# Side-chain replacements in a minibinder for a bacterial nucleotidyltransferase domain

The starting design is a helical minibinder of 63 residues, modelled against a bacterial polymerase beta nucleotidyltransferase domain-containing protein. Every structure and every verdict on binding here comes from prediction, and none has been measured.

Target sequence: MKNGIENRNILLKALKEVMEGEEGVLFAYLYGSYAYGVVHSESDIDVAVYLDPSDMKEYLKKEKKILSALIDKIHTDRIDLRILNVLPLLLQHHVLKEGIPILIKDEQGRIDFETRVMNRFFELKPYLDEYREMLFLRIKAGI

Starting binder sequence: NPWADDAAEFAGVSPETRLGVLRQFVRRAREAEAAGDPSEYNRPLRASVRNSPMFAPVRHLVR

The predicted pose of the binder on its target:
Amino acid sequence: MKNGIENRNILLKALKEVMEGEEGVLFAYLYGSYAYGVVHSESDIDVAVYLDPSDMKEYLKKEKKILSALIDKIHTDRIDLRILNVLPLLLQHHVLKEGIPILIKDEQGRIDFETRVMNRFFELKPYLDEYREMLFLRIKAGI
Amino acid sequence: NPWADDAAEFAGVSPETRLGVLRQFVRRAREAEAAGDPSEYNRPLRASVRNSPMFAPVRHLVR
């Protein structure tokens, strides 16, 4: 029987082959259930790509092109491809925390990006922790 | 609205693959709406899925 690690490695190889063929992809991650979670029948393959910096129109054009290539390679449309450059901070942090690298063409660019995301996340974290604590106290008090 | 463009951006893409891309965009829009996601990234997508005729063939195929 194939195991989840073996299936994941097959998937990572296919994803890498597509990403290598796409100009402007600097690095990419597999994340979500296919990286470290439990895969359900309705689970999407969660992929995040970091592109050469550009405007939003070019990012979305690239997203359509890369997603088309992924569907052709993997033979499913259950692929949630995201442009890491423009994702909300909390999702960027999630990808970096739990993602597995697919391809790294620009290691220094990856390190710089990770540093910026982690710095911005830690600036936000105390406010998130305070909100959760206040919500917990309200539940305990019955408010 | 880049989410609403158009056969030129799918040049060289099979009809089946194009529909697959559109189905995934519908799934993403529905997930964002169900989660109450206020993201500026997803707002134009939700509007396009709701209003653009190019998504009509795939709306009934996604729960």

The binder lies along a target helix running from Met56 to Asp72 and reaches the neighboring strand, Ile79 to Ile83. Its first helix sets Trp3 against target Leu60, and Glu9 and Phe10 against target Lys64. Its second helix lays Thr17, Val21 and Phe25 along the target helix, while Arg23, Arg27 and Arg28 meet acidic target residues. From its third helix, Tyr41 touches target Met56, Leu60 and Val86. Each step below modifies the working design, the best so far, and is compared with it.

Step 1. Arginine in place of Gln24 and aspartate in place of Asn42 give weaker predicted binding. Arg24 turns a hydrogen bond with target Asp44 into a salt bridge and still lies against target Leu67 and Ile79. However, Asp42 gives up a faint contact with target Arg82, and binder Arg27 leaves target Arg78. A new charge pair does not guarantee a net gain, and neither replacement is kept.

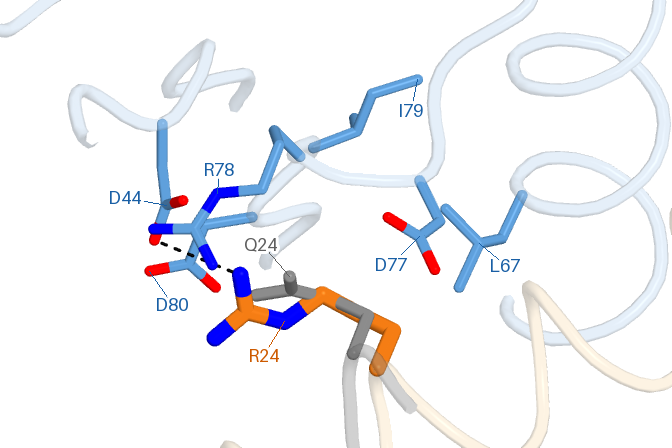
Arginine (orange) in place of Gln24 (gray), with target residues including Asp44, Leu67 and Ile79 in blue. Here and below, any dashes link polar atoms that lie close in one sampled model; only those that persist from model to model count as bonds in the text.

Step 2. With leucine in place of Thr17 and phenylalanine in place of Gly20, predicted binding is far weaker. The variant cannot be placed reliably on the target. Leucine lacks the hydroxyl with which Thr17 can bond to target Asp72, and a ring at position 20 may crowd target Ile71 and Asp77, which the glycine only grazes. Either could be responsible.

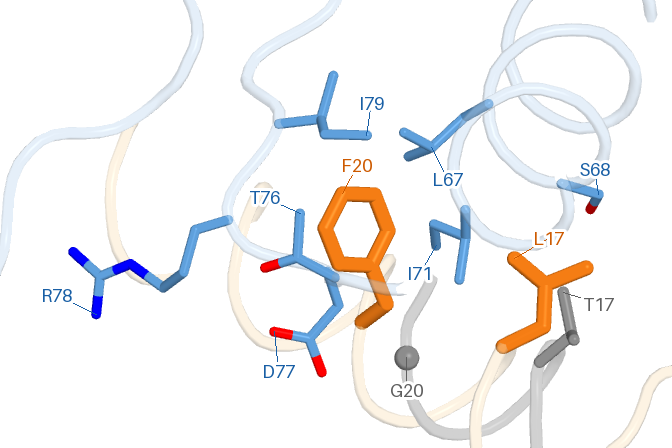
Leucine in place of Thr17 and phenylalanine in place of Gly20, overlaid on the working design's pose near target Ser68, Ile71 and Asp77.

Step 3. Tryptophan in place of Glu9, together with isoleucine in place of Arg27, weakens predicted binding. Trp9 rests on target Lys64 and hydrogen-bonds to target Ser68, but forfeits the glutamate's salt bridge to that lysine. Ile27 makes no lasting contact, whereas the arginine engages both the side chain and backbone of target Asp77. The lost charge pairs may outweigh the added packing.

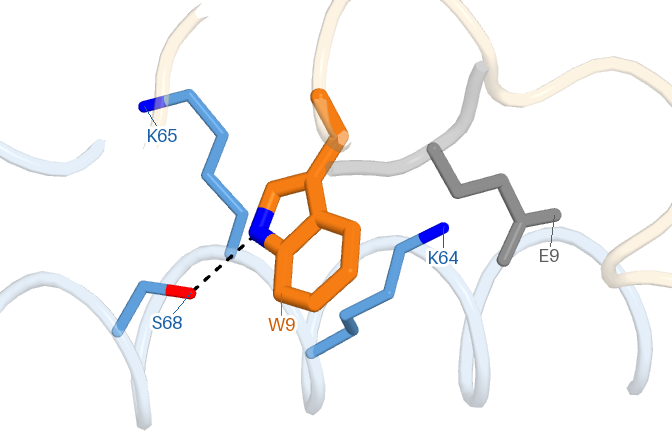
Tryptophan in place of Glu9, beside target Lys64, Lys65 and Ser68.

Step 4. Alanine goes in place of Pro2 and phenylalanine in place of Arg23, and predicted binding is much weaker. No dependable pose emerges. In the working design, Pro2 touches target Leu60 and its backbone bonds to target Lys64, while Arg23 pairs with target Asp77. Alanine offers less packing surface and phenylalanine no charge, but their effects cannot be separated.

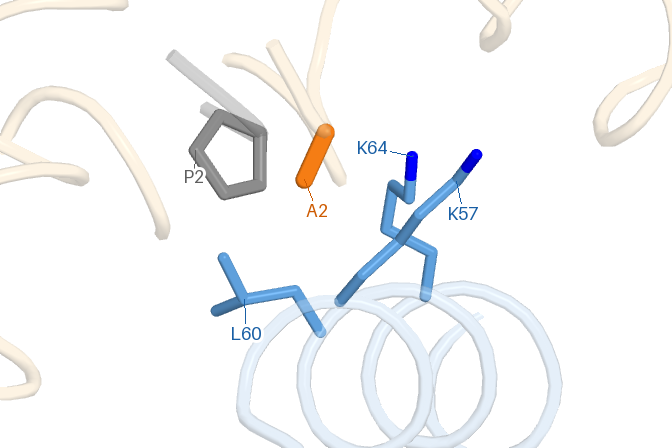
Alanine in place of Pro2, with target Lys57, Leu60 and Lys64.

Step 5. Lysine in place of Gln24 and arginine in place of Tyr41 leave predicted binding far weaker. Lys24 bonds to the target backbone at Asp77 and Ile79. Arg41 reaches the backbone of target Val86, but loses the tyrosine's packing on target Met56, Leu60 and Val86 and its hydrogen bond to target Glu63. The binder shifts, drawing its Pro2 and Trp3 off target Leu60. A charged chain seems a poor substitute for a ring on this nonpolar patch.

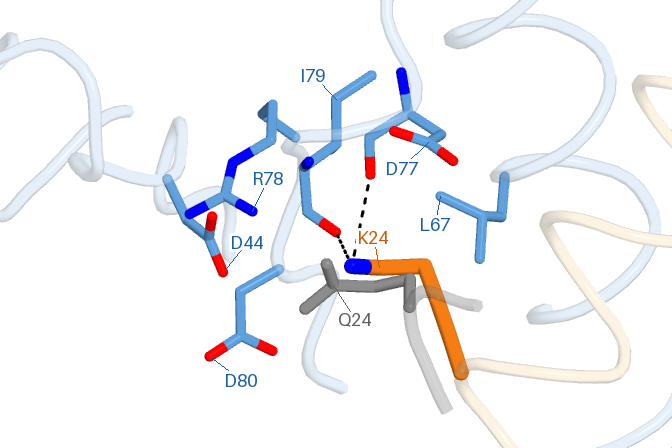
Lysine in place of Gln24, with target Asp44, Leu67, Asp77 and Ile79.

Step 6. Aspartate in place of Pro2, combined with arginine in place of Gln24, leaves predicted binding about the same. Asp2 has no regular partner, while Arg24 again pairs with target Asp44. In a shifted pose, binder Phe25 gains target Leu60 and Glu63, and binder Arg27 loses target Asp77. Gains and losses appear to cancel, and the starting sequence remains the working design.

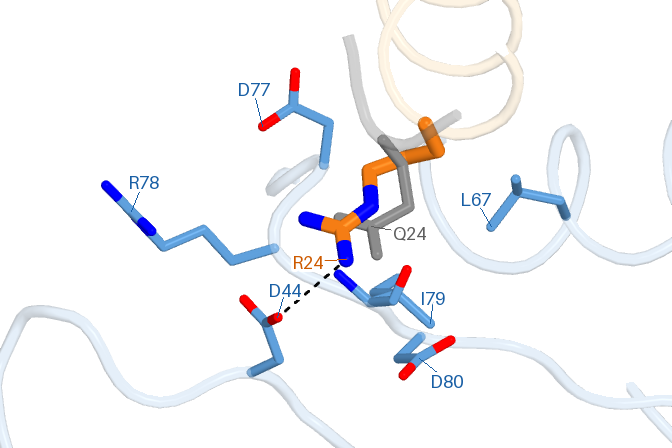
Arginine in place of Gln24, among target Asp44, Leu67 and Ile79.

Step 7. With histidine in place of Gln24 and asparagine in place of Pro38, predicted binding is stronger. Position 24 keeps target Leu67 but exchanges target Asp44 and Ile79 for a hydrogen bond to Glu63 and packing on Leu81. A flat ring with polar nitrogens can serve both roles. Binder Glu31 also gains a salt bridge to target Arg82. Position 38 has no steady contact before or after, so histidine is the likelier contributor, though it is not tested alone. Both replacements are carried forward.

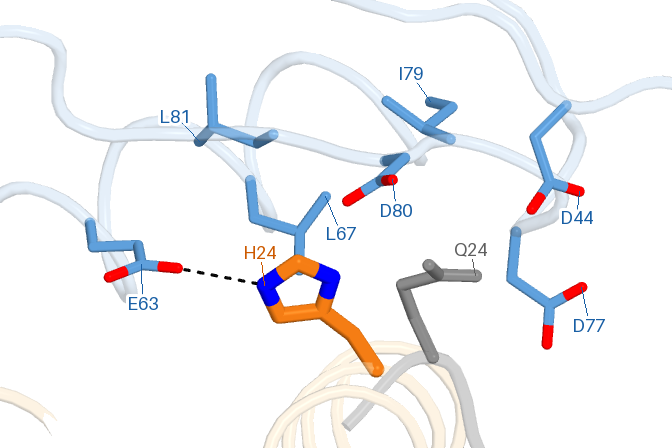
Histidine in place of Gln24, with target Asp44, Glu63, Leu67 and Leu81.

Step 8. Tryptophan in place of Glu9 and methionine in place of Glu40 make predicted binding weaker. Trp9 again trades the salt bridge to target Lys64 for packing and a bond to target Ser68, although binder Asp6 now pairs with the lysine. Met40 only brushes target Met56, against which the glutamate packs. Tryptophan at position 9 has now accompanied a decline with different companions, which casts suspicion on it.

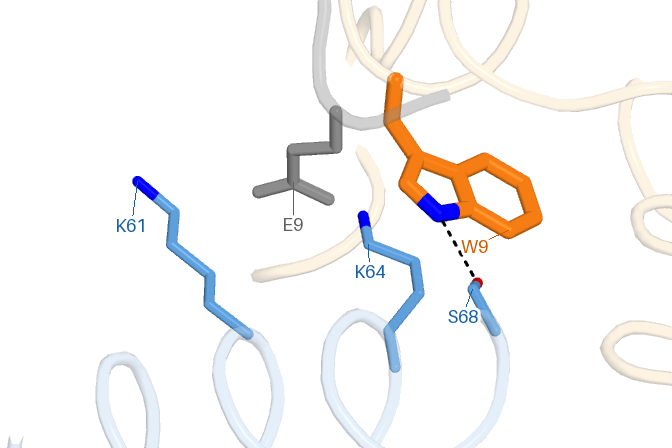
Tryptophan in place of Glu9, near target Lys61, Lys64 and Ser68.

Step 9. Glutamate in place of Ala8 and leucine in place of Pro15 produce far stronger predicted binding. Neither position holds a contact with the target, before or after. Elsewhere, binder Asp6 takes over from Glu9 as the partner of target Lys64, binder Phe10 settles against that lysine, and the backbone of binder Pro2 bonds to target Lys57. The effect may be indirect, through the shape or stability of the binder's helices, but the contacts do not explain its size. Both replacements join the working design.

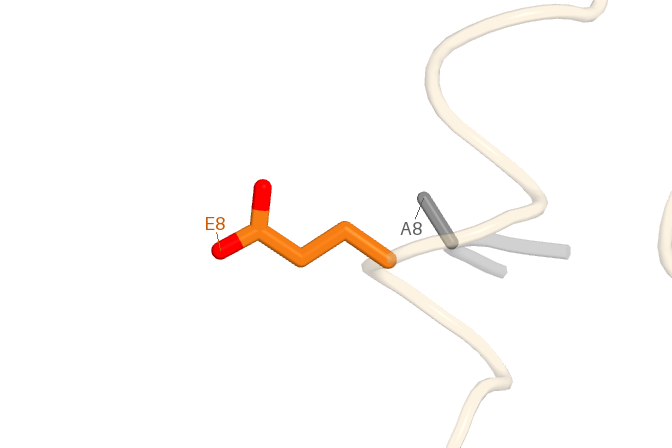
Glutamate in place of Ala8, with no target residue near enough to be drawn.

Step 10. When arginine goes in place of Leu15 and glutamine in place of His24, predicted binding is far weaker. Gln24 returns to target Leu67 and Ile79, losing the histidine's links to target Glu63 and Leu81. Arg15 finds no partner, yet the pose shifts, and binder Pro2 and Asp6 lose their newly acquired bonds. Position 15 may influence how the binder sits without touching the target itself.

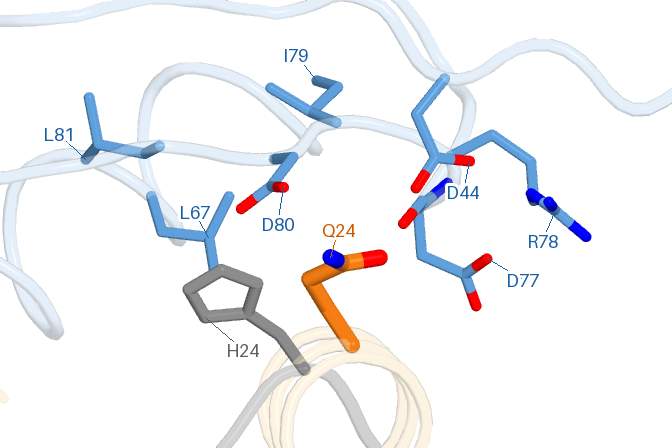
Glutamine in place of His24, with target Leu67, Ile79 and Leu81.

Step 11. Histidine in place of Thr17 and lysine in place of Arg23 weaken predicted binding. Lys23 preserves the salt bridge to target Asp77. His17 lies against target Ile71 and Asp72, but lacks the threonine's hydrogen bond to Asp72 and its packing on Ser68. Taken with step 2, this suggests that a small side chain bearing a hydroxyl suits position 17.

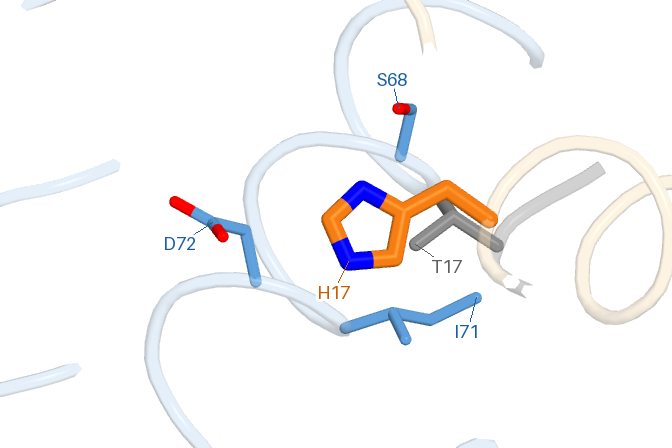
Histidine in place of Thr17, beside target Ser68, Ile71 and Asp72.

Step 12. Leucine in place of Phe25 and methionine in place of Pro44 give stronger predicted binding. Leu25 touches only target Lys64, where the ring also covers Leu60 and Glu63. Binder Met44 reaches target Met56 and Lys57, whereas the proline rests on target Leu60. Methionine's flexible, nonpolar chain suits that surface, and removing a proline may also steady the third helix. The pair is kept, with the credit undivided.

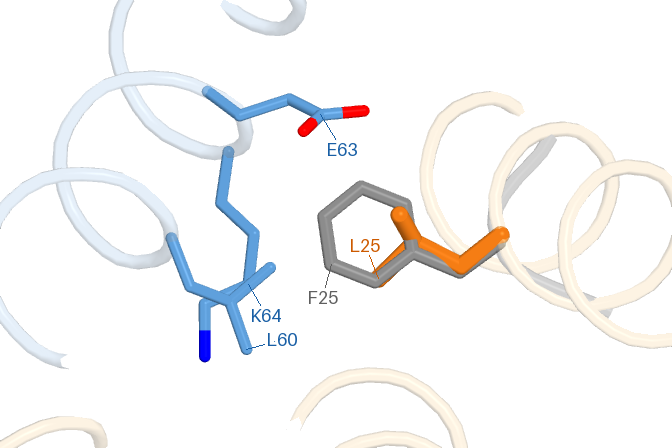
Leucine in place of Phe25, with target Leu60, Glu63 and Lys64.

Step 13. With tyrosine in place of Met44 and lysine in place of Ser48, predicted binding becomes much weaker. Tyr44 keeps target Met56 and Lys57 and adds Leu60. Lys48 also lies on target Leu60, but loses the serine's hydrogen bond to target Lys64, while binder Trp3 loses its hold on Leu60. Crowding is a plausible cause, as is an extra positive charge near a target helix rich in lysine.

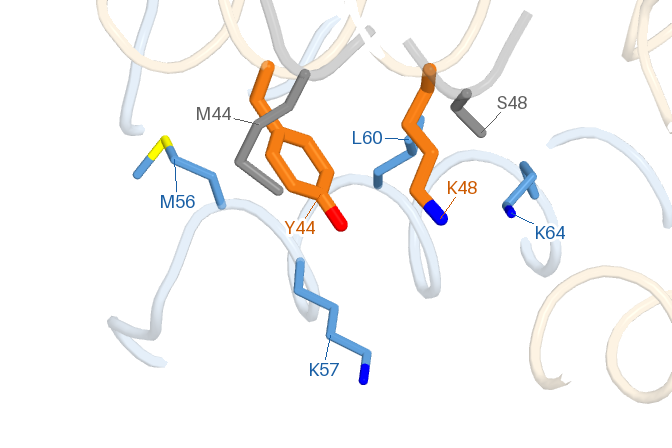
Tyrosine in place of Met44 and lysine in place of Ser48, with target Met56, Lys57, Leu60 and Lys64.

Step 14. Aspartate in place of Phe10 and methionine in place of Gly20 leave predicted binding far weaker. Phe10 packs against target Lys64 and Lys65, whereas Asp10 engages neither, despite its complementary charge. Met20 presses on target Ile71 and Asp77, and binder His24 loses target Glu63 and Leu81. As in step 2, bulk at position 20 may push the second helix out of place, though losing the ring could matter as much.

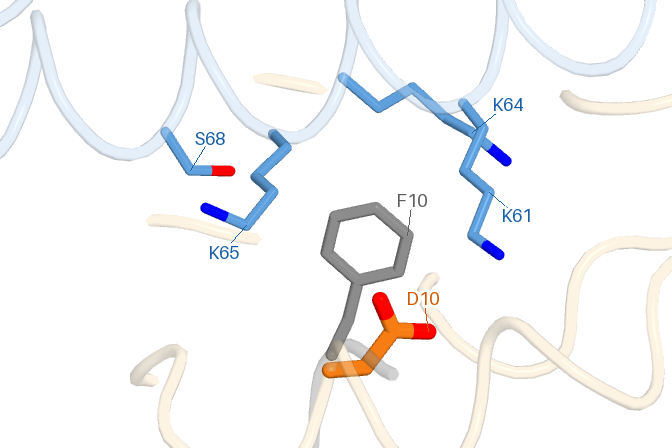
Aspartate in place of Phe10, near target Lys61, Lys64 and Lys65.

Step 15. Tyrosine is put in place of Glu9 and glutamate in place of Arg23, and predicted binding is far weaker. The prediction yields no trustworthy pose. By now Glu9 rests on target Lys61 and Arg23 only grazes target Asp77, so lost contacts explain little. Glu23 may be repelled by that aspartate, and position 9 has again received an aromatic ring.

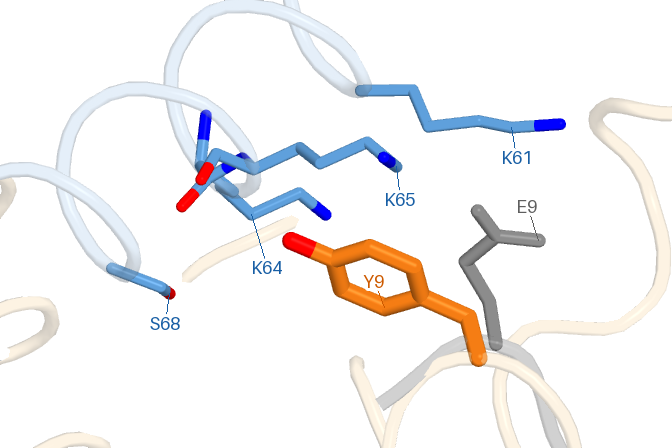
Tyrosine in place of Glu9, overlaid on the working design's pose near target Lys61, Lys64 and Lys65.

Step 16. Aspartate in place of Pro2 and tyrosine in place of Arg28 yield weaker predicted binding. Asp2 loses the backbone bond to target Lys57. Tyr28 lies against target Glu63 and Arg82, but lacks the arginine's salt bridge to Glu63 and hydrogen bond to the target's Leu81 backbone. Since Asp2 appears without a net penalty in step 6, losing Arg28 is the likelier cause, even though that arginine sits near the like charge of target Arg82.

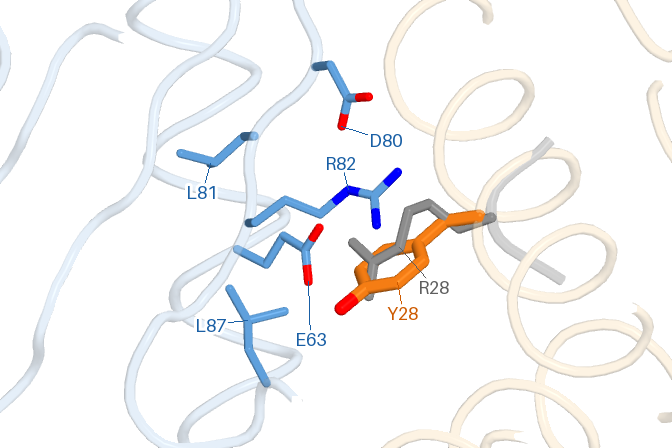
Tyrosine in place of Arg28, with target Glu63, Leu81 and Arg82.

Step 17. With arginine in place of Tyr41 and asparagine in place of Phe55, predicted binding is much weaker. The binder has no convincing position on the target. The replacements remove one ring that covers target Met56, Tyr59, Leu60 and Val86 and another that rests on target Lys64. The resemblance to step 5 points toward Tyr41, although Phe55 may contribute.

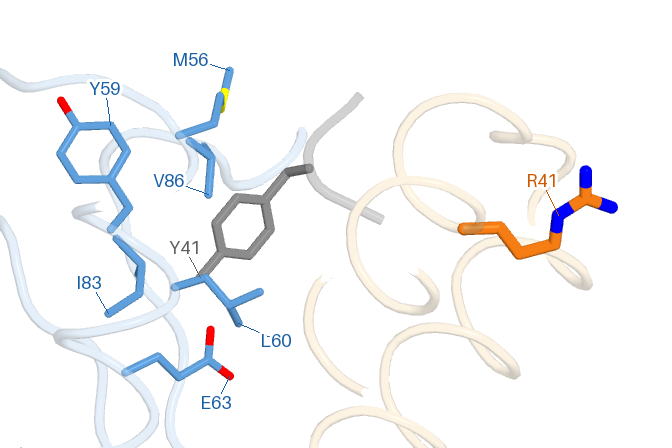
Arginine in place of Tyr41, overlaid on the working design's pose among target Met56, Tyr59, Leu60 and Val86.

Step 18. Glutamine in place of His24 and phenylalanine in place of Met44 leave predicted binding essentially unchanged. Gln24 gives up target Glu63 and Leu81 for Ile79 and the backbone of Asp77. Phe44 retains target Met56 and Lys57 and adds Leu60, perhaps in compensation. Glutamine alone is therefore unlikely to explain step 10, or an aromatic ring alone step 13. The working design stays as it is.

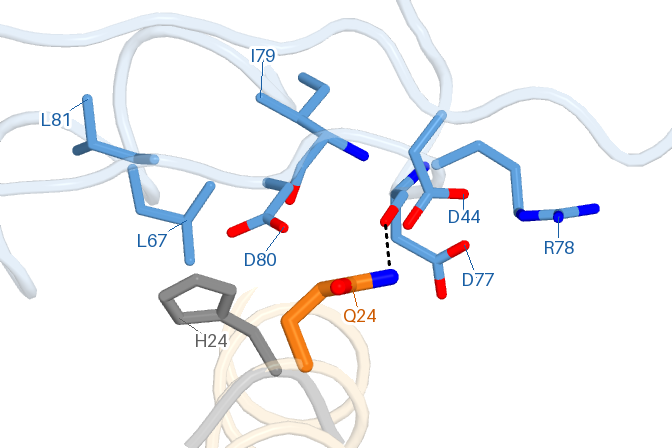
Glutamine in place of His24, with target Asp77, Ile79 and Leu81.

Step 19. Leucine in place of His24 and lysine in place of Arg27 make little difference to predicted binding. Leu24 touches only target Asp77, abandoning the histidine's hydrogen bonds, and Lys27, like the arginine, just skims target Asp44. New packing by binder Glu9, Phe10 and Leu25 along the target helix may offset the loss. Histidine appears dispensable in this setting, but neither replacement is adopted.

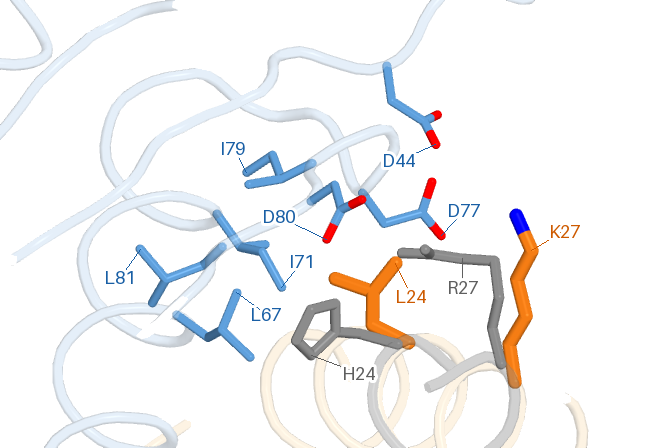
Leucine in place of His24 and lysine in place of Arg27, with target Asp44, Asp77 and Leu81.

The best design overall is the one reached in step 12. It differs from the start by Glu8, Leu15, His24, Leu25, Asn38 and Met44. Its predicted binding is far stronger than that of the starting design, and its interface is modelled with confidence.

Final binder sequence: NPWADDAEEFAGVSLETRLGVLRHLVRRAREAEAAGDNSEYNRMLRASVRNSPMFAPVRHLVR

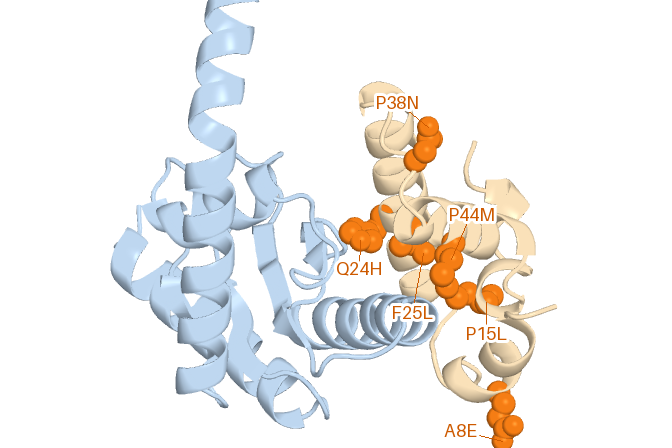
The whole final complex, with the target in pale blue, the binder in pale orange and the side chains that differ from the start as orange spheres.

Because the replacements come in pairs, the preferences of individual positions are inferences. The predictions favor nonpolar cover for the target surface around Met56, Tyr59, Leu60 and Val86, supplied by binder Tyr41, Trp3 and a methionine, or possibly phenylalanine, at position 44. They also favor surrounding target Lys64 with both kinds of chemistry: binder Phe10, Val21, Leu25, Met54 and Phe55 pack against it, while binder Asp6 and Ser48 meet its charged tip.

Along the binder's second helix, the predictions favor a small hydroxyl side chain at position 17 for target Asp72, glycine at 20, a positive charge at 23 near target Asp77, and arginine at 28 to reach target Glu63 and the Leu81 backbone. Histidine at 24 fits between those last partners, although the position tolerates alternatives. Binder Glu8 and Leu15 are worth retaining together despite lying outside the interface. The choices to avoid, on these predictions, are aromatic rings at binder position 9, bulk at 17 or 20, loss of the positive charge at 23, and charged side chains at 10, 41 or 48.